Antibody Fv variants against the chaperone modulatory protein CbpM

The target is CbpM from Gammaproteobacteria: MTPVLIELTIEEFTQATDLSRDSLMQMVEEGILVPGQKSGQWRFQAQLVARARRASRLHRDLGIDWSGIALALELLDELEQTRRENRRLRQRLGRFLED

The starting Fv, with its heavy chain (HC) and light chain (LC) each numbered sequentially, is: VH: EVQLVQSGAEVKKPGESLKISCKGSGYTSNLYTIGWVRQMPGKGLEWMGDISMFNLNIYYSEKFKVQVTISADKSISTAYLQWSSLKASDTAMYYCARTDILGWADDIYWGQGTLVTVSS VL: DIVMTQTPLSLSVTPGQPASISCRSSQSLLHYDGSNLLHWYLQKPGQSPQLLIYEASNRAEGVPDRFSGSGSGTDFTLKISRVEAEDVGVYYCMQTFGDPRTFGQGTKVEIK

Folding the sequences together gives this model.
């Protein structure tokens, strides 16, 4: 089973990402981040820090709005899966050719 | 073929200004950043900051934010690193690196380095 | 900043023998898609850094299969199954999880 996942409050998450609360709220509104809820308050899995930072970098480096970033991240998720599958297939082909 | 060619070695005195360059070539899109990396003599690598070649927005590491200026000219695919007043502690090798805006870690290219020597 | 700690800082290796370099990060480098944003570079004497391993375990194009990477979260290892003379240089781990990107201190590998 996976390791124990740390959950962060929004205050802890803003500190971990060094992002404004307003930016994080927009990311949640656009579905870039999907936090859980506990006692009526958002709880962010720690692994979402990487997604928030990636969204922030894309926003900075491309200058597109948050709804565009949400679309871009969905497409990148699919593409990354395809690239990993491609690497696995190439490694198997390389072992075959070596044999 | 992507290549990054940096400007030549510099020998300077404290207090002088300096601007070094990193020119990219090859058949690439503009969906990349150019980062600057310092290596002090006998020391490791430090990421100083980077600039998007797509929209020219800049990220600075806090350590370097007020010490250098990063800029670029998209029309000639060239990024720059600039000091207004050099110090002896700026003596180092400076590399540029092209990284992918989309985050593909295996799509990275390095310049040959520019040695900057600051002494009287 | 994310601190990257390499051990050892120096290795002297008999040709043909294995080598192992450890890298530890001050926080998890595990991306939400299950990949680790940890990479290994070799800087040969007088040269620019060159990518060896990306995302903890993937060999970059042209890198011999004697180089392998493993690990997850905060602990990562680079292994060289048989060290050759051309492998001499300084090895760095580097993370792209946070800003700024940061490198380990480097591990100098020499032939004895």
């Amino acid at each position: 089973m996976t390791p124990v996942l740390i959950e962060l409050t929004i205050e802890e998450f803003t500190q971990a990402t060094d992002l404004s609360r307003d930016s994080l709220m927009q990311m949640v509104e656009e579905g870039i981040l999907v936090p859980g809820q506990k006692s009526g308050q958002w709880r962010f899995q720690a692994q979402l820090v990487a997604r928030a930072r990636r969204a922030s970098r894309l926003h900075r480096d491309l200058g597109i709005d948050w709804s565009g970033i949400a679309l871009a991240l969905e497409l990148l998720d699919e593409l990354e899966q395809t690239r990993r599958e491609n690497r696995r297939l190439r490694q198997r082909l390389g072992r075959f050719l070596e044999d | 073929e992507v290549q990054l060619v940096q400007s030549g070695a510099e020998v300077k005195k404290p207090g002088e200004s300096l601007k070094i360059s990193c020119k990219g070539s090859g058949y690439t899109s503009n969906l990349y950043t150019i980062g600057w990396v310092r290596q002090m003599p006998g020391k490791g690598l430090e990421w100083m900051g980077d600039i998007s070649m797509f929209n020219l927005n800049i990220y600075y590491s806090e350590k370097f934010k007020v010490q250098v200026t990063i800029s670029a000219d998209k029309s000639i695919s060239t990024a720059y690193l600039q000091w207004s007043s050099l110090k002896a502690s700026d003596t180092a090798m400076y590399y540029c690196a092209r990284t992918d805006i989309l985050g593909w870690a295996d799509d990275i290219y390095w310049g040959q380095g520019t040695l900057v020597t600051v002494s009287s | 900043d994310i601190v990257m700690t390499q051990t050892p800082l120096s290795l002297s290796v008999t040709p043909g023998q294995p080598a192992s370099i450890s890298c530890r990060s001050s926080q998890s480098l595990l991306h939400y898609d299950g990949s680790n944003l940890l990479h290994w570079y070799l800087q040969k004497p007088g040269q620019s850094p060159q990518l060896l391993i990306y995302e903890a375990s993937n060999r970059a194009e042209g890198v011999p299969d004697r180089f392998s990477g493993s690990g997850s979260g905060t602990d990562f290892t680079l292994k060289i199954s048989r060290v050759e003379a051309e492998d001499v240089g300084v090895y760095y781990c580097m993370q792209t999880f946070g800003d700024p990107r940061t490198f380990g201190q480097g591990t100098k590998v020499e032939i004895k």

All structures and outcomes here are computational predictions, and none has been confirmed by experiment.

The first variant combines HC T33Q in CDR-H1 with HC S52G and F54W in CDR-H2, and it underperforms the start by a wide margin in silico. Originally, HC S52 rests against target D61 and hydrogen bonds to its backbone, HC F54 lies on target L62, and HC T33 just brushes D61. The variant cannot be placed reliably on the target. Losing the serine hydroxyl while enlarging two nearby side chains could spoil the fit, but the effects cannot be separated. The start remains the parent sequence.

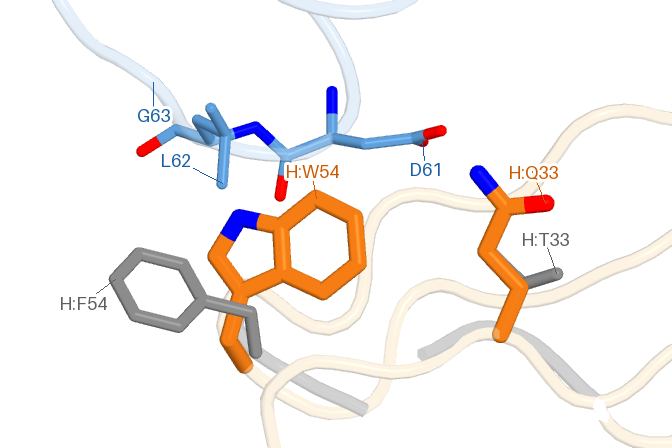
HC F54W and T33Q overlaid on the earlier pose near target D61, L62 and G63, with old side chains gray, new ones orange and target residues blue. Here and below, any dashes link polar atoms that lie close in one sampled model; the description keeps to bonds found in a majority of the models.

LC D99L, in CDR-L3, is predicted to impair binding severely. The aspartate forms a salt bridge with target R57, and with leucine in its place no convincing complex emerges. Leucine is of similar size but offers nothing to a guanidinium group, so the missing charge is the likely cause.

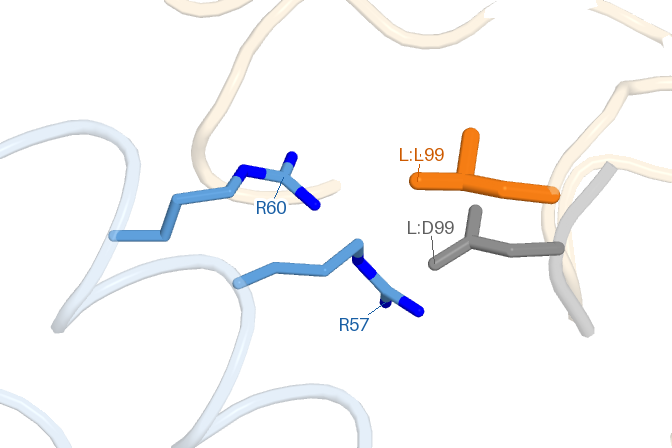
LC D99L with target R57 and R60.

In CDR-L2, LC N58D performs about as well as the parent sequence in silico and is not kept. The asparagine scarcely reaches target R87, whereas the aspartate makes a salt bridge with it. Meanwhile the backbone of LC F97 loses its hydrogen bond to target R57, so the gain and the loss may cancel.

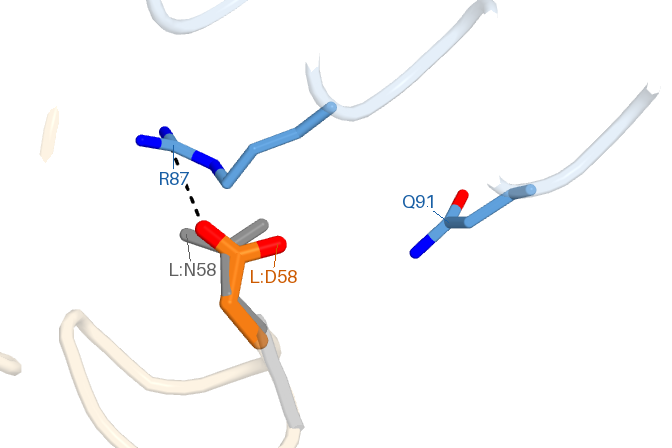
LC N58D beside target R87 and Q91.

The CDR-H3 mutation HC W104Y is inferior by the score. The tryptophan spreads across target L76, L79, E80 and R83, along one face of a helix. Tyrosine may fit that surface less well than the broader indole, although the variant's placement is too uncertain to show what its ring does.

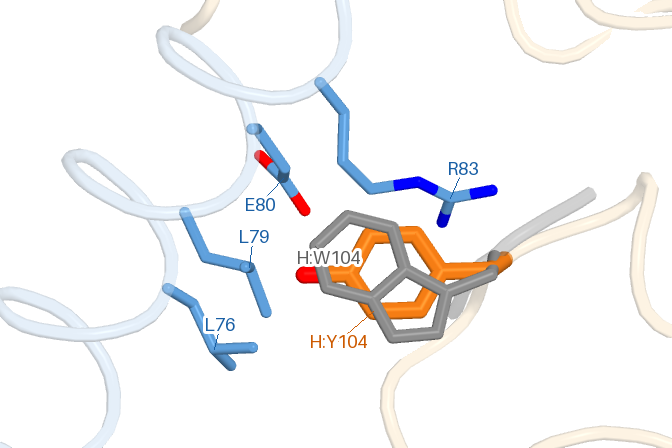
HC W104Y facing target L76, L79, E80 and R83.

HC S52R, alone in CDR-H2, greatly underperforms in silico. It replaces the small side chain that tucks against target D61 and bonds to its backbone, and it leaves no dependable binding mode. An arginine near an aspartate looks attractive on paper, but the serine's close approach suggests there is little room for anything so long.

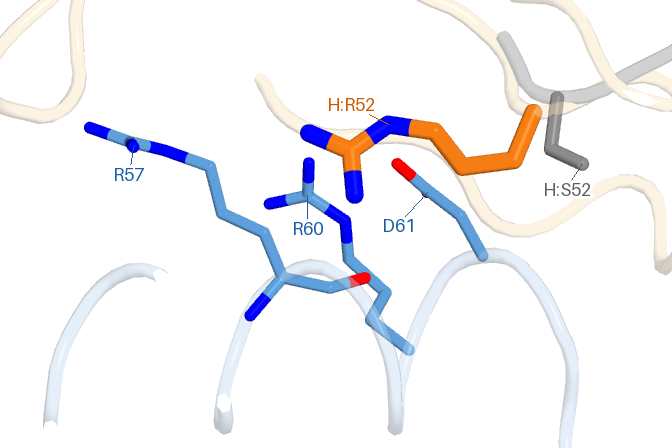
HC S52R overlaid on the earlier pose, with target R57, R60 and D61.

Combining HC I58S in CDR-H2 with LC Y32N and D33N in CDR-L1 leaves predicted binding essentially unchanged. HC 58 only grazes target R60 as either residue. LC Y32 lies against target A50 and R51 and hydrogen bonds to R51 and D77; the asparagine gives up those bonds and settles against target Q47, L48 and R51. LC D33 pairs with target R84 but sits near the like charge of E80, and its replacement trades both for a hydrogen bond to E80. Relief of that repulsion may offset the lost bonds. The parent sequence stays.

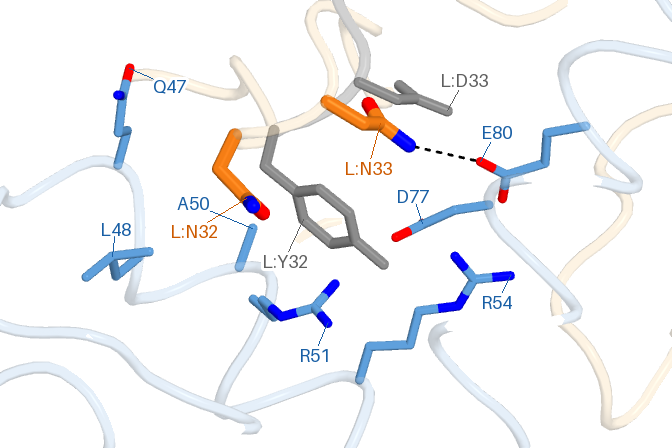
LC Y32N and D33N among target Q47, L48, A50, R51, D77 and E80.

LC H31I, also in CDR-L1, is level with the parent sequence by the score. The histidine makes glancing contact with target A50 and R54, and isoleucine sits more firmly on A50. Covering an alanine methyl group buries little surface, probably too little to matter.

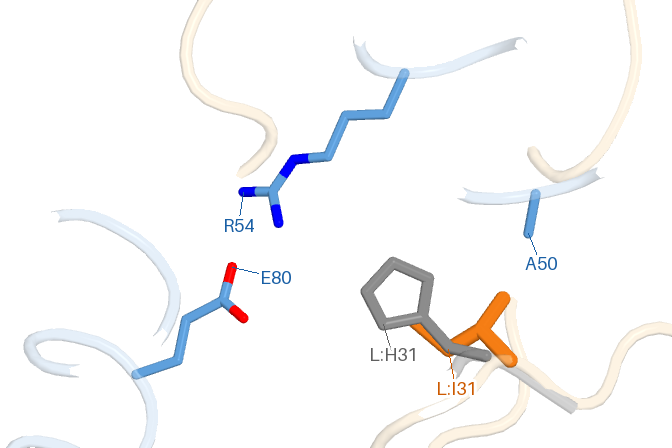
LC H31I near target A50, R54 and E80.

With HC Y59F in CDR-H2, there is no appreciable change in silico. Both rings lie against target R60, which suggests that the aromatic face makes the contact and the hydroxyl is dispensable. The tyrosine is retained.

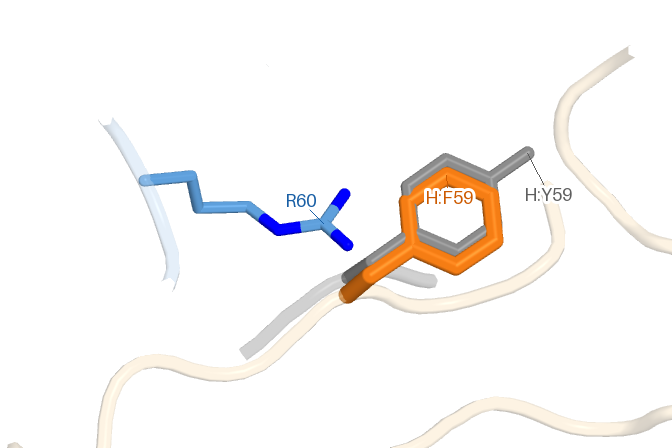
HC Y59F next to target R60.

HC I101Y, in CDR-H3, is predicted to impair binding. The isoleucine nestles against target D61 and L62 at the end of a helix, where CDR-H2 also converges. The variant has no trustworthy docked structure, so it is only an inference that a long, rigid ring crowds a site suited to a compact aliphatic group.

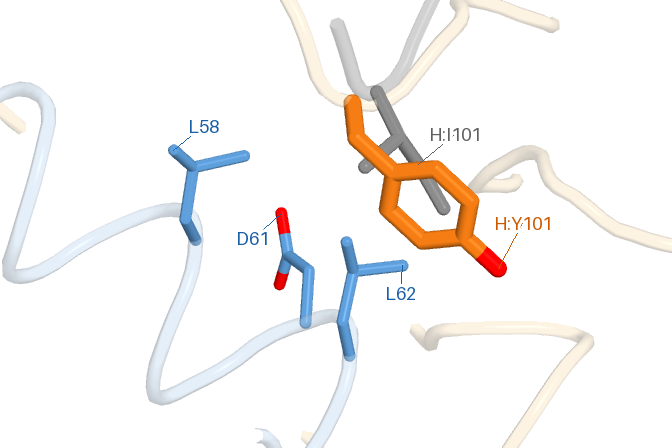
HC I101Y with target L58, D61 and L62.

The CDR-L3 mutation LC F97S outperforms the parent sequence in silico. The phenylalanine leans on target V49 and A50, with a backbone hydrogen bond to R57, while the serine only skims A50, R53 and R57. Local contact therefore shrinks, but hydrogen bonds appear elsewhere, from LC Q27 to target R53 and from LC N58 to target R87. Removing the ring may let the light chain settle better against these arginines. This variant becomes the parent sequence.

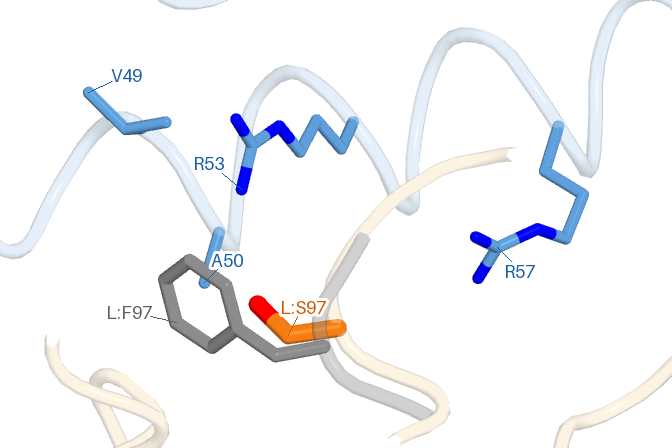
LC F97S beside target V49, A50, R53 and R57.

HC I101L in CDR-H3, together with LC T96V and G98S in CDR-L3, is far inferior by the score. The leucine keeps contact with target D61 but lets go of L62. LC V96 lacks the backbone hydrogen bond that threonine makes to target R57, and LC S98 lies against target R53, which the glycine hardly reaches. LC N58 also loses its hold on target R87. Losses this widely spread suggest a shifted fit, and no single mutation can be blamed.

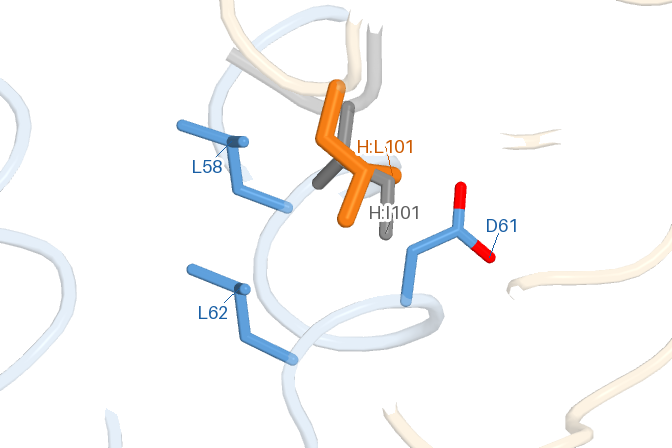
HC I101L near target L58, D61 and L62.

LC H31Y, in CDR-L1, is predicted to improve binding and is carried forward alongside LC F97S. In the parent sequence the histidine rests on target A50. Tyrosine extends that contact to R51 and R54 and hydrogen bonds to R54. A phenol suits an arginine-rich helix, since the ring can lie along the side chains while the hydroxyl accepts a bond. This apparently outweighs the loss of the contacts that LC E55 and N58 make with target R87.

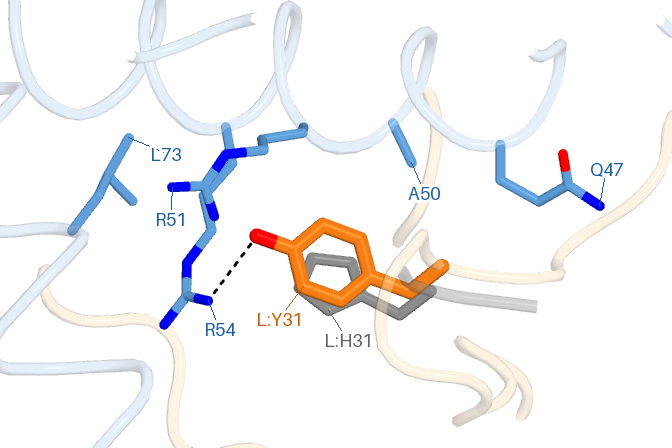
LC H31Y among target Q47, A50, R51 and R54.

Back in CDR-L3, LC S97D underperforms in silico. In the current parent sequence the serine hydrogen bonds to target R53. Aspartate turns this into a salt bridge and preserves the backbone bond to target R57, while LC Y32 slips off target L48. The local contacts do not explain the decline; the cost of desolvating a carboxylate or the disturbance of CDR-L1 might.

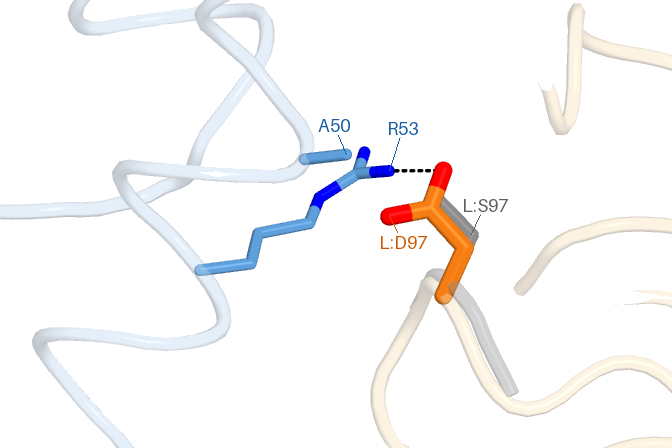
LC S97D with target A50 and R53.

HC F54Y, in CDR-H2, is neutral by the score and is not adopted. Either ring sits on target L62, and the added hydroxyl finds no partner on the target, so the hydrophobic contact appears simply to be conserved.

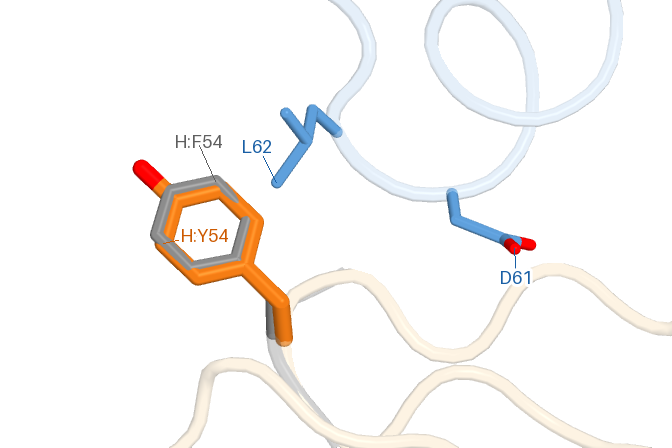
HC F54Y next to target D61 and L62.

A variant with HC L102F and D106E in CDR-H3 and LC Y31A in CDR-L1 roughly matches the parent sequence in silico. HC F102 keeps the leucine's contact with target L76 and its backbone bond to R54, and HC E106 keeps the salt bridge to target R83. LC A31 gives up the tyrosine's packing and hydrogen bond, merely brushing target Q47 and A50, while HC W104 gains a hydrogen bond to target E80. The heavy chain may be compensating for the missing tyrosine. None of these mutations is kept.

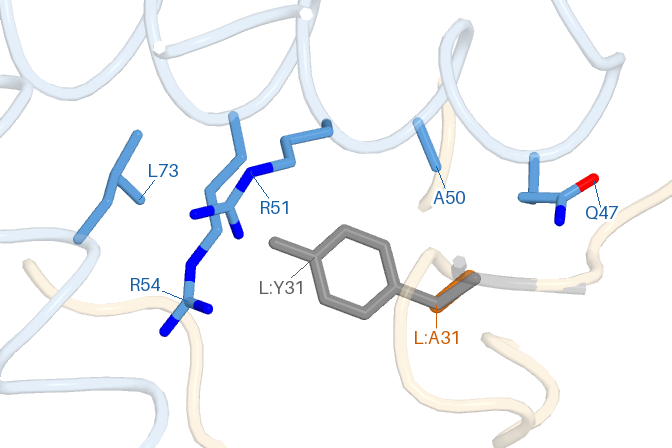
LC Y31A near target Q47, A50, R51 and R54.

HC F54M and N57A in CDR-H2, with HC W104P in CDR-H3, give a variant that is superior by the score, and all three enter the parent sequence. The methionine only grazes target D61 and L62, where phenylalanine lies squarely on L62. The alanine stays against target R60 without the asparagine's bond to its backbone. Proline abandons nearly all of the tryptophan's helical patch, just reaching target R83. Also gone are the HC N55 packing against target D61, the HC L102 backbone bond to target R54 and the HC D106 salt bridge to R83.

These contacts do not account for the gain. Proline might stiffen CDR-H3 in a useful conformation, which tyrosine at that position would not do, but no variant isolates it.

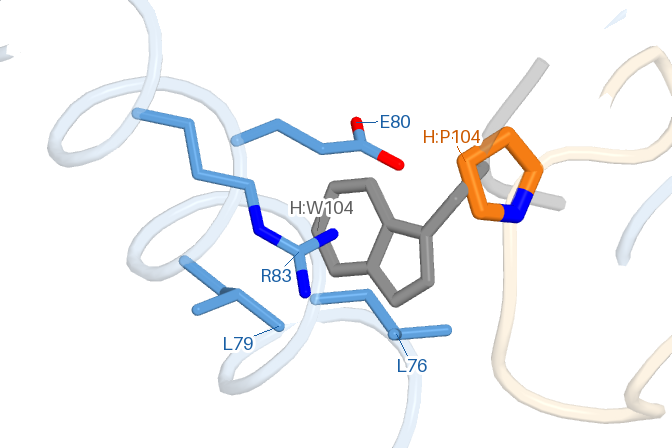
HC W104P facing target L76, L79, E80 and R83.

Together, HC D50L in CDR-H2, LC D33W in CDR-L1 and LC S97I in CDR-L3 are predicted to impair binding drastically. HC D50 and LC D33 form salt bridges with target R60 and R84 respectively, and LC S97 hydrogen bonds to target R53. The variant finds no well-defined position on the target. Although the aspartates sit near like charges, target D61 and E80, replacing all these arginine partners with hydrophobic groups probably costs much more than it relieves. Each mutation's share is unknown.

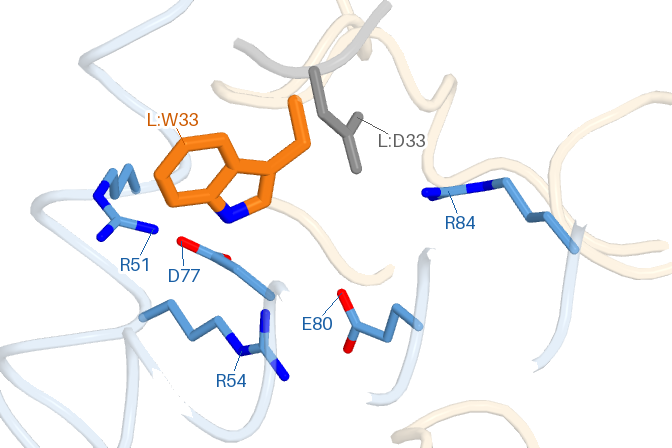
LC D33W overlaid on the earlier pose, with target R51, R54, D77, E80 and R84.

LC Y32R, in CDR-L1, underperforms the parent sequence in silico. The tyrosine lies across target Q47, L48 and R51, hydrogen bonds to R51 and D77, and shares a main-chain bond with Q47. Arginine still touches L48 and R51 and forms a salt bridge with D77, but it loses Q47 and brings a positive charge close to R51. A neutral polar residue seems better suited to this mixed-charge site, consistent with the tolerance of asparagine in an earlier combination.

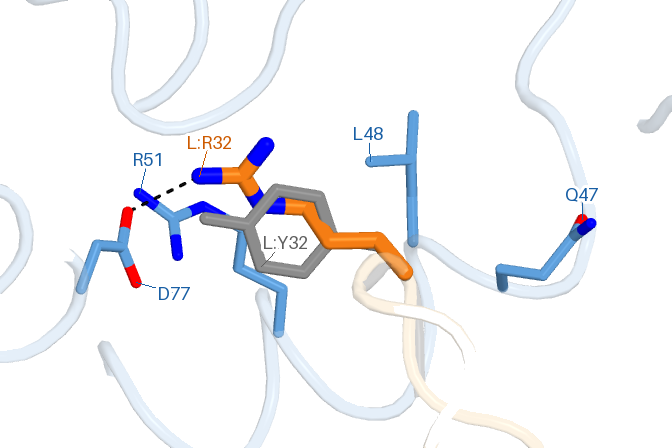
LC Y32R among target Q47, L48, R51 and D77.

The best design overall carries HC F54M, N57A and W104P with LC H31Y and F97S. It far outperforms the start in silico, and its interface is modelled with moderate confidence. Its sequence is: VH: EVQLVQSGAEVKKPGESLKISCKGSGYTSNLYTIGWVRQMPGKGLEWMGDISMMNLAIYYSEKFKVQVTISADKSISTAYLQWSSLKASDTAMYYCARTDILGPADDIYWGQGTLVTVSS VL: DIVMTQTPLSLSVTPGQPASISCRSSQSLLYYDGSNLLHWYLQKPGQSPQLLIYEASNRAEGVPDRFSGSGSGTDFTLKISRVEAEDVGVYYCMQTSGDPRTFGQGTKVEIK

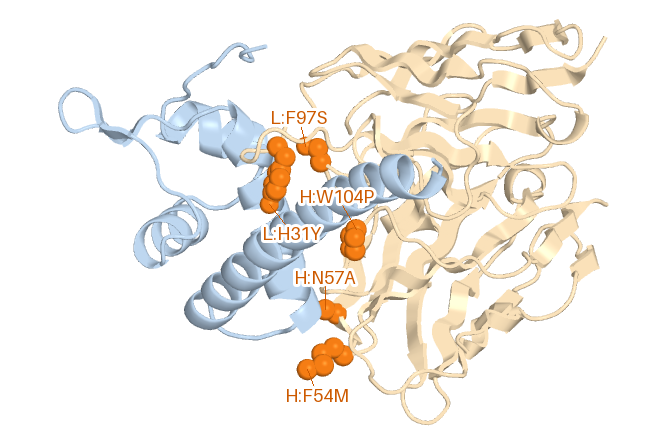
The whole final complex, with the target pale blue, the binder pale orange and the side chains that differ from the start as orange spheres.

Against CbpM, the predictions favor a binder that supplies well-placed acidic and polar partners for the target's helical arginines. LC D99 pairing with target R57 has the clearest support. It is joined by HC D50 at target R60, LC D33 and E55 at target R84, LC Q27 and S97 at target R53, and the framework residue LC Y54 at target R87. At LC 97, small neutral serine is preferred to phenylalanine or aspartate. Tyrosines at LC 31 and 32 combine packing with hydrogen bonds along the target helix from Q47 to R54, though each is replaceable in combination with other mutations.

Around target R60 to L62, the predictions favor a small hydrogen-bonding residue at HC 52, isoleucine at HC 101 and an aromatic ring at HC 59, while HC L102 covers target L76. Methionine, alanine and proline at HC 54, 57 and 104 are supported only as a set. The predictions argue against extra bulk at HC 52 or 101, a positive charge beside target R51, and hydrophobic replacements for the arginines' acidic partners. They also caution against adding a salt bridge for its own sake, since the new ones at LC 32, 58 and 97 bring no predicted gain.